Mutations in an antibody Fv against a cupin protein

The target was a mannose-6-phosphate isomerase-like protein of the cupin superfamily.

Target sequence: MPASVIDRRDGRPDGENWTENFEELPGGAGISIILESTSEAGAGPRLHRHPYAETFVIRRGSAVFTIGADKVAARAGQVLVVPAGTPHKFTTGPDGYEAVHIHAGPRFVTEWLE

Starting Fv, with its heavy chain (HC) and light chain (LC) each numbered sequentially: VH: EVQLQESGPSLVKPSQTLSLTCSVTGDFRSIYRWSWIRKFPGNKLEYMGYIEYYESIHYHPSLKSRISITRDTSKNQYYLQLNSVTTEDTATYYCASNELDVWGAGTTVTVSS VL: DIVLTQSPATLSVTPGDSVSLSCRASQSIRNKLHWYQQKSHESPRLLIKYANRLVSGIPSRFSGSGSGTDFTLSINSVETEDFGMYFCQQSYIVSKTFGGGTKLEIK

Predicted structure:
Amino acid sequence: MPASVIDRRDGRPDGENWTENFEELPGGAGISIILESTSEAGAGPRLHRHPYAETFVIRRGSAVFTIGADKVAARAGQVLVVPAGTPHKFTTGPDGYEAVHIHAGPRFVTEWLE
Amino acid sequence: EVQLQESGPSLVKPSQTLSLTCSVTGDFRSIYRWSWIRKFPGNKLEYMGYIEYYESIHYHPSLKSRISITRDTSKNQYYLQLNSVTTEDTATYYCASNELDVWGAGTTVTVSS
Amino acid sequence: DIVLTQSPATLSVTPGDSVSLSCRASQSIRNKLHWYQQKSHESPRLLIKYANRLVSGIPSRFSGSGSGTDFTLSINSVETEDFGMYFCQQSYIVSKTFGGGTKLEIK
Repeated sequence: MPASVIDRRDGRPDGENWTENFEELPGGAGISIILESTSEAGAGPRLHRHPYAETFVIRRGSAVFTIGADKVAARAGQVLVVPAGTPHKFTTGPDGYEAVHIHAGPRFVTEWLE
Repeated sequence: EVQLQESGPSLVKPSQTLSLTCSVTGDFRSIYRWSWIRKFPGNKLEYMGYIEYYESIHYHPSLKSRISITRDTSKNQYYLQLNSVTTEDTATYYCASNELDVWGAGTTVTVSS
Repeated sequence: DIVLTQSPATLSVTPGDSVSLSCRASQSIRNKLHWYQQKSHESPRLLIKYANRLVSGIPSRFSGSGSGTDFTLSINSVETEDFGMYFCQQSYIVSKTFGGGTKLEIK
């Protein structure tokens, strides 16, 4: 079976703030992916958790993560892993945030806590 | 290309809950954020908040105790719920996509006894 | 919160005049300032994003300038279709705010 090539929905996004989501990836990939970019300070999700781990590959900018009881400052060049079942949220810094979010499941499953 | 249309009641009594629907048609695959904005009498605009597809919701701080923005992915609809309304919530309500680049036509809601 | 102050509140002009509308932010918002037009009985229409980027389909007589705290929308040779309300809006932080608006009206 040949490899799958999956194009972005609209090719290259035309702004500073966008999100692109990939789930139910072919070939049994077993992950779901969010490509995220924002130039907004203070952006980010409410407190939540997943039944699987979530990995954040931070490409630009910074964010402060709340992970369980801890606060973790994360910035470009870092990889952050949030274990399965762990409540978390983040807040983007003044220079924005660009990251790849990798969910260790074939589709997004989210329990909102706030 | 993408069209947004607000719907809901035009008259709501004080203390009740205002519920509005934003229906999306056309090429909606590029939409990642759905926002609600309202325009008061006197031409004052207020950003109410947004919902993004999977992980992010934001509400205006002054509305945080009363507002809920939700989505039904099977219907390409998203919803505004505003509890405990007063006459000061009388406004034209708009939904808008992404960076507020496409707006619905708006729906006027009057809060009156 | 970030307050956007627009001036003047009303600007009365004759078609063909060139005008400038001001938007001042209470703190630096870098280039995260956007301009909208709203005519009577219509929804807002995005004209300029990120201070100076003209939106596709908007006439070239519209232009934007500024950064930090002081921003300007310019209309070169106002046309009759341009009369209406103009709003600025910041996206520097997630809690977006709008200016109070400038009404452009026929003299």

All structures and binding effects here were computed, not measured, and may be mistaken.

The first mutant had asparagine in place of HC Glu52 and tryptophan in place of LC Val94. The glutamate, in CDR-H2, had no stable contact, while the valine, in CDR-L3, shared a backbone hydrogen bond with target Ala41 and lay against Gly42 and Ala43. In the modelled complex, the mutant bound far less favorably than the parent sequence, here the starting Fv, and was dropped. It could not be placed reliably on the target. Tryptophan may have been too bulky so near the target's backbone, but the two mutations were not separated.

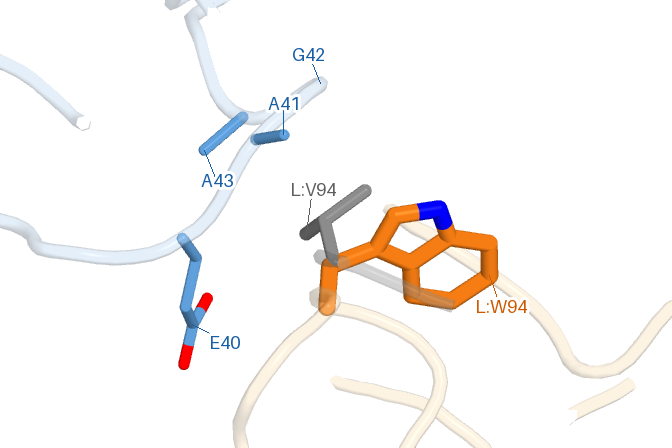
Tryptophan in place of LC Val94 beside target Glu40 to Ala43, with the old side chain gray, the new one orange and target residues blue. Each close-up shows one of several predicted models, with close polar atoms joined by dashes; the text follows the consensus of the predictions, so the two can differ.

Next came proline in place of HC Arg33, a CDR-H1 residue that formed a salt bridge with target Glu40. The predicted verdict was a large loss, and arginine stayed. No trustworthy binding geometry emerged. Proline removes the positive charge and constrains the backbone, and either effect could have been responsible.

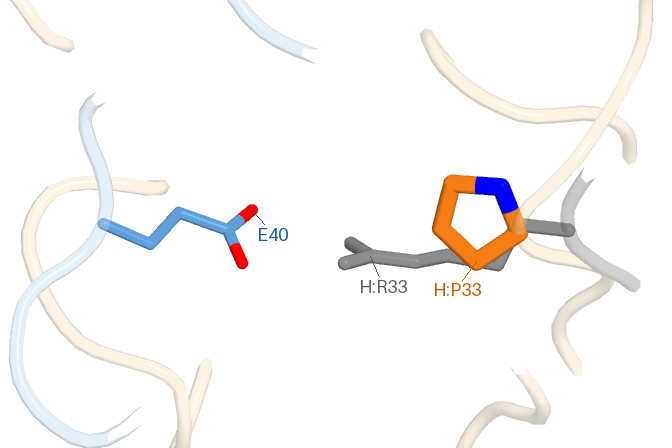
Proline in place of HC Arg33, overlaid on the parent's pose near target Glu40.

The third mutant had isoleucine in place of LC Tyr50, which in CDR-L2 rested against target Glu16 and hydrogen-bonded to Asn17. This was a severe setback for predicted binding and was discarded. The mutant's position on the target was uncertain. Isoleucine has neither a flat ring nor a hydroxyl, so it probably could not reproduce those contacts.

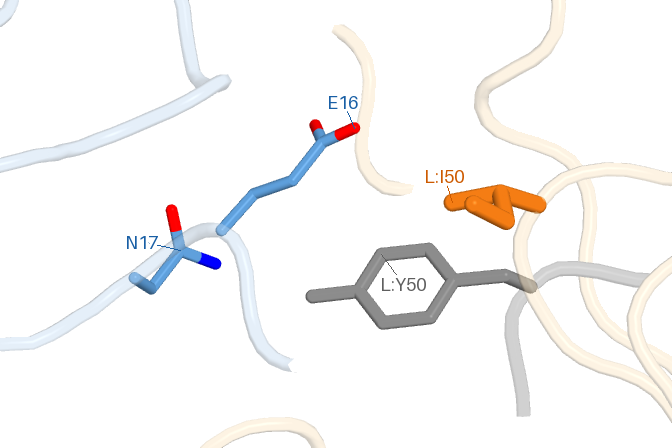
Isoleucine in place of LC Tyr50, with target Glu16 and Asn17.

Lysine was then put in place of LC Tyr92, whose CDR-L3 backbone hydrogen-bonded to that of target Ala41. The mutant was predicted to be the stronger binder and became the parent sequence. Lysine kept that bond and added one to the backbone of target Pro94, while LC Arg30 lost its own bond there. A long, positive side chain may have suited this loop, which also carried the acidic target Asp95.

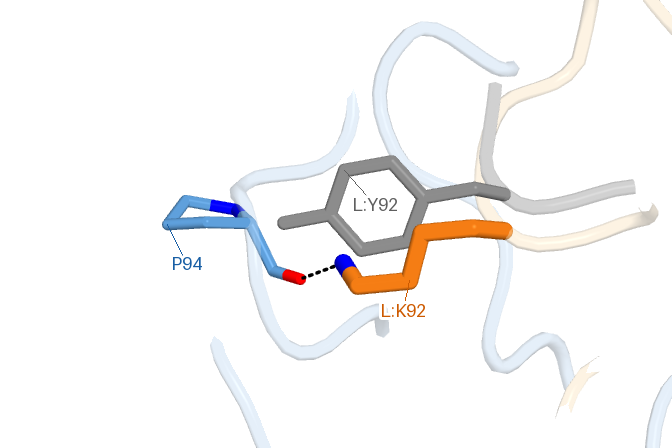
Lysine in place of LC Tyr92, with target Pro94.

In CDR-H2, methionine was tried in place of HC Tyr54, which lay against target Ile34 and Phe108. Predicted binding held about steady, and the parent sequence was retained. Methionine touched both residues and target Asn21, suggesting that a flexible nonpolar chain could stand in for the ring. Elsewhere, HC Arg29 lost contact with target Arg9, and HC Asp27 no longer sat near the like-charged target Asp10.

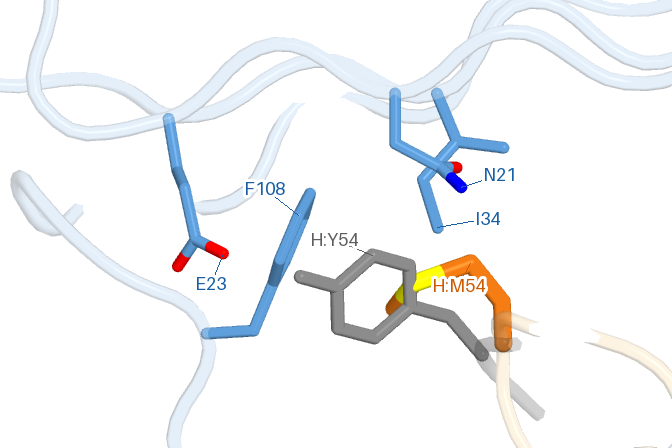
Methionine in place of HC Tyr54, with target Asn21, Glu23, Ile34 and Phe108.

One position earlier, glutamine went in place of HC Tyr53, which leaned on target Asn21. Estimated affinity was close to that of the parent sequence, so tyrosine stayed. Glutamine hydrogen-bonded to the same asparagine, apparently an even trade of packing for a polar contact.

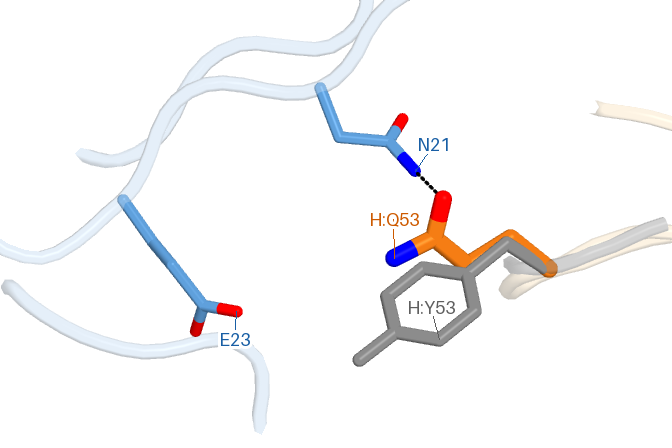
Glutamine in place of HC Tyr53, with target Asn21 and Glu23.

The seventh mutant had arginine in place of HC Glu52, which in this parent sequence lay near another acid, target Glu36. In the model it bound about as favorably as the parent sequence and was not adopted. Arginine formed a salt bridge with target Glu36 and a hydrogen bond to Thr19. These attractive contacts did not explain the lack of a gain, though the cost of stripping water from charged groups may have offset them.

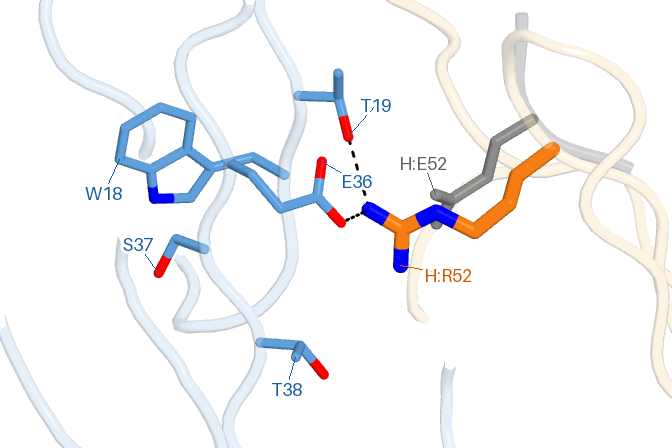
Arginine in place of HC Glu52, with target Trp18, Thr19 and Glu36 to Thr38.

Alanine was next put in place of LC Val94, which still bonded to the backbone of target Ala41 and touched Gly42 and Ala43. The computed verdict was neutral, and valine remained. Alanine kept the bond and the Ala43 contact but lost Gly42, while LC Ile93 settled against target Ala41. The backbone seemed to matter more here than valine's extra methyl groups.

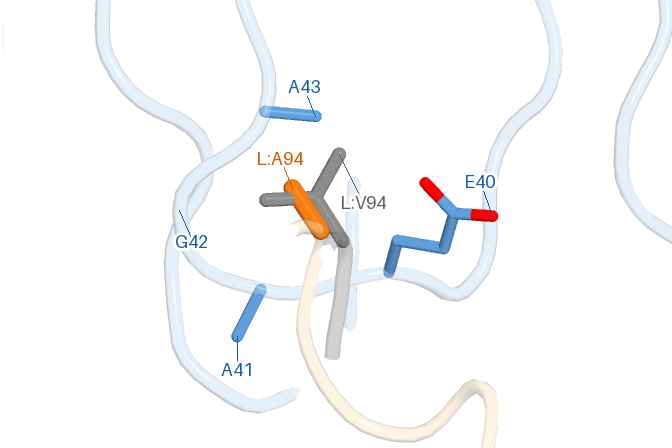
Alanine in place of LC Val94, with target Glu40 to Ala43.

The ninth mutant combined serine in place of HC Glu99 with threonine in place of LC Lys92. The glutamate, in CDR-H3, lay against target Gly15 and Asn17 and hydrogen-bonded to the Glu16 and Asn17 backbones and the Asn17 side chain. The lysine bonded to the backbones of target Ala41 and Pro94. The pair was a setback for predicted binding and was dropped. Serine bonded only to target Asp14, and threonine kept Ala41 but lost Pro94. Both shorter side chains may have contributed, and new packing of LC Lys32 on target Ser39 and LC Val94 on target Glu40 evidently did not compensate.

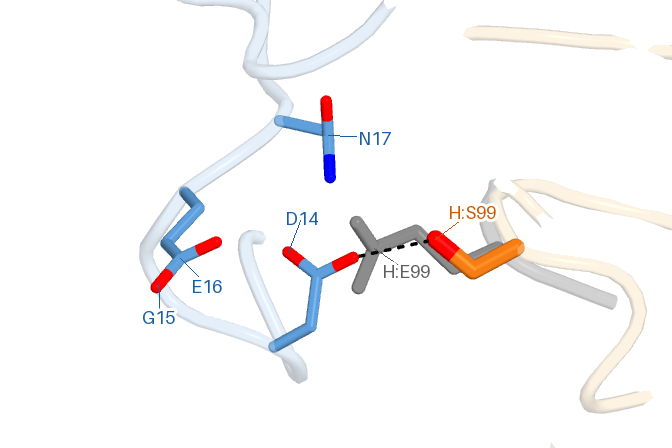
Serine in place of HC Glu99, with target Asp14 to Asn17.

In CDR-H1, phenylalanine went in place of HC Tyr32, which hydrogen-bonded to the backbone of target Asn17 and lay along Asn17, Trp18 and Thr19. The mutant was modelled as the stronger binder and became the parent sequence. Phenylalanine kept only the packing against Asn17 and Trp18, so the contacts alone did not explain the gain. Perhaps burying the hydroxyl had cost more than its bonding repaid.

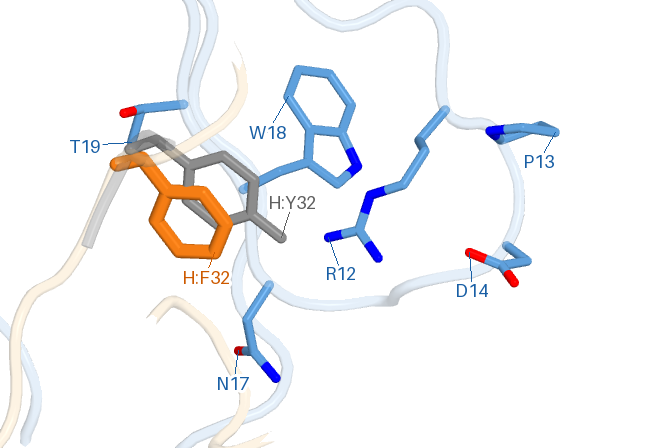
Phenylalanine in place of HC Tyr32, with target Arg12 to Asp14 and Asn17 to Thr19.

Lysine was then tried in place of HC Phe32, the ring resting on target Asn17 and Trp18. Predicted binding loosened, and phenylalanine was kept. Lysine touched target Pro13 and Thr19 instead, and HC Arg29 lost contact with target Arg9. The position appeared to prefer an aromatic face to a flexible, charged chain.

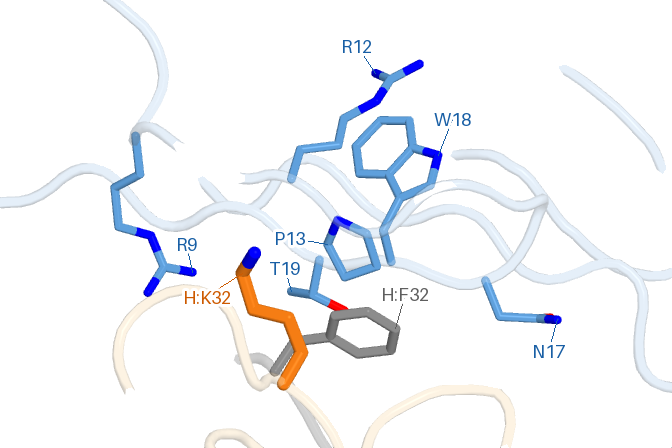
Lysine in place of HC Phe32, with target Arg9, Arg12, Pro13 and Asn17 to Thr19.

The twelfth mutant had glycine in place of HC Glu99 and threonine in place of LC Ile93. The glutamate held target Gly15 to Asn17, whereas the isoleucine, in CDR-L3, only grazed target Glu40 and Ala41. Estimated affinity was far below that of the parent sequence, which was retained. No dependable complex was obtained. Losing the glutamate's hydrogen bonds was a plausible cause, although neither mutation was tested alone.

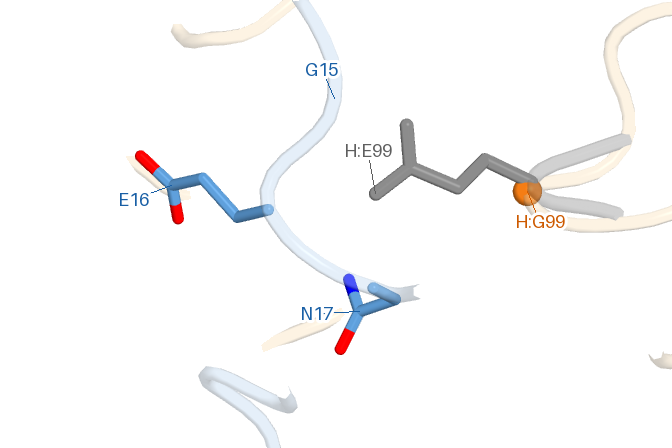
Glycine in place of HC Glu99, overlaid on the parent's pose near target Gly15 to Asn17.

In CDR-L2, glutamine was put in place of LC Arg53, a salt-bridge partner of target Glu16. The modelled mutant bound less favorably than the parent sequence and was set aside. Glutamine made no lasting contact, and HC Glu99 lost its bond to the backbone of target Glu16. The positive charge had probably helped hold this acidic loop in position for both chains.

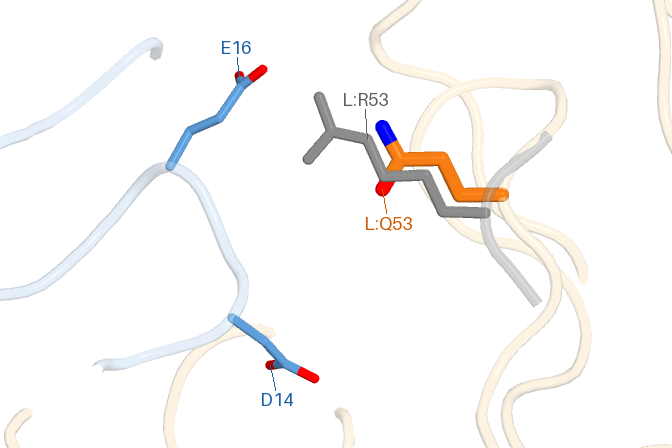
Glutamine in place of LC Arg53, with target Asp14 and Glu16.

The next mutant paired histidine in place of HC Tyr54 with tyrosine in place of HC Ser56, both in CDR-H2. In this parent sequence, Tyr54 touched target Asn21 and Phe108 and hydrogen-bonded to Glu23, while Ser56 bonded to the backbone of target Gly44. The predicted verdict was a gain, and both mutations were carried forward. Histidine hydrogen-bonded to target Asn21 and lay against it, Ile34 and Phe108. The new tyrosine bonded to target Glu36 and covered it, Gly44, Pro45 and Phe90. Between them, the HC Glu55 backbone gained a bond to target Arg46, though HC Arg29 lost target Arg9. The larger ring may have filled space that serine left empty, but the credit belonged to the pair.

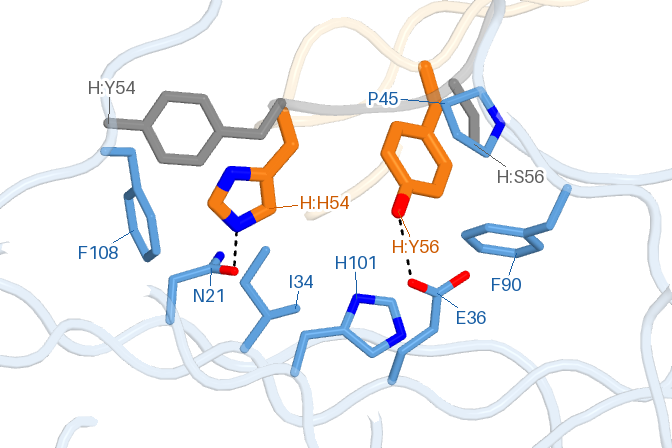
Histidine in place of HC Tyr54 and tyrosine in place of HC Ser56, with target Asn21, Ile34, Glu36, Pro45, Phe90, His101 and Phe108.

Aspartate then went in place of LC Ser91, a CDR-L3 residue in only slight contact with target Glu40. This was a major setback for computed binding, and serine stayed. Aspartate brought a negative charge close to that glutamate, and the Fv shifted. LC Lys32 lost its salt bridge to target Glu16, and HC Glu99 lost its hold on target Gly15 and the Glu16 backbone. Local repulsion had probably disturbed the wider interface.

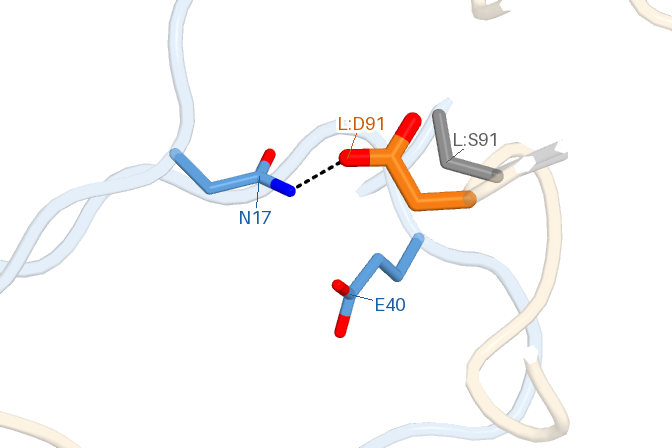
Aspartate in place of LC Ser91, with target Asn17 and Glu40.

Alanine in place of LC Val94 was tried again in the updated parent sequence, where valine still met target Ala41, Gly42 and Ala43. Predicted binding stayed about level, and valine was retained. Alanine again kept the backbone bond and the Ala43 contact. Farther away, HC Glu55 gained a hydrogen bond to target Trp112 and HC Tyr56 lost its contacts with target Glu36, changes that may have cancelled.

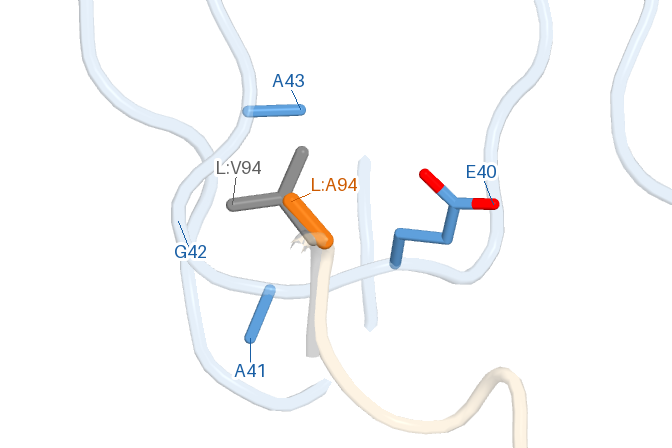
Alanine in place of LC Val94, with target Glu40 to Ala43.

The best design was the fourteenth mutant, predicted to bind far better than the starting Fv. It carried phenylalanine in place of HC Tyr32, histidine in place of HC Tyr54, tyrosine in place of HC Ser56 and lysine in place of LC Tyr92.

Final sequence: VH: EVQLQESGPSLVKPSQTLSLTCSVTGDFRSIFRWSWIRKFPGNKLEYMGYIEYHEYIHYHPSLKSRISITRDTSKNQYYLQLNSVTTEDTATYYCASNELDVWGAGTTVTVSS VL: DIVLTQSPATLSVTPGDSVSLSCRASQSIRNKLHWYQQKSHESPRLLIKYANRLVSGIPSRFSGSGSGTDFTLSINSVETEDFGMYFCQQSKIVSKTFGGGTKLEIK

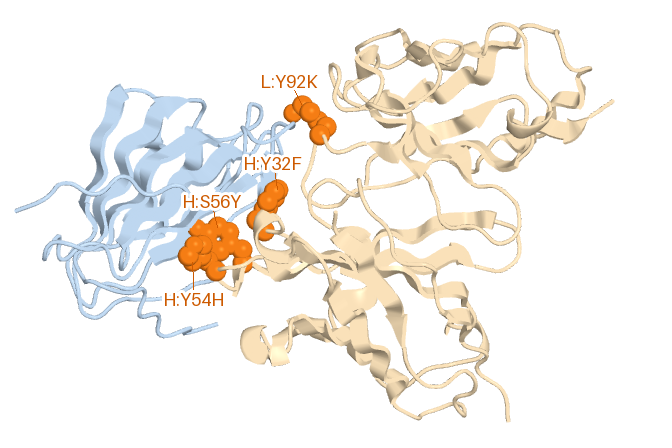
The whole final complex, with the target pale blue, the binder pale orange and side chains that differ from the start as orange spheres.

Overall, the predictions favored positive side chains facing the target's acidic loops: HC Arg33 and LC Lys96 at target Glu40, LC Lys32 and Arg53 at target Glu16, and LC Lys92 and Arg30 at target Pro94 and Asp95. Along target Gly15 to Trp18, they favored the hydrogen-bonding HC Glu99, tyrosine at LC 50 and phenylalanine at HC 32. In CDR-H2, they favored HC His54 and Tyr56 together, combining ring packing with hydrogen bonds. HC 52 to 54 tolerated some variation, and LC 94 accepted valine or alanine. The changes to avoid were an acid at LC 91, proline at HC 33, lysine at HC 32, isoleucine at LC 50 and loss of the charge at LC 53. Shortening HC Glu99 and enlarging LC Val94 also looked unfavorable, though that evidence came only from double mutants.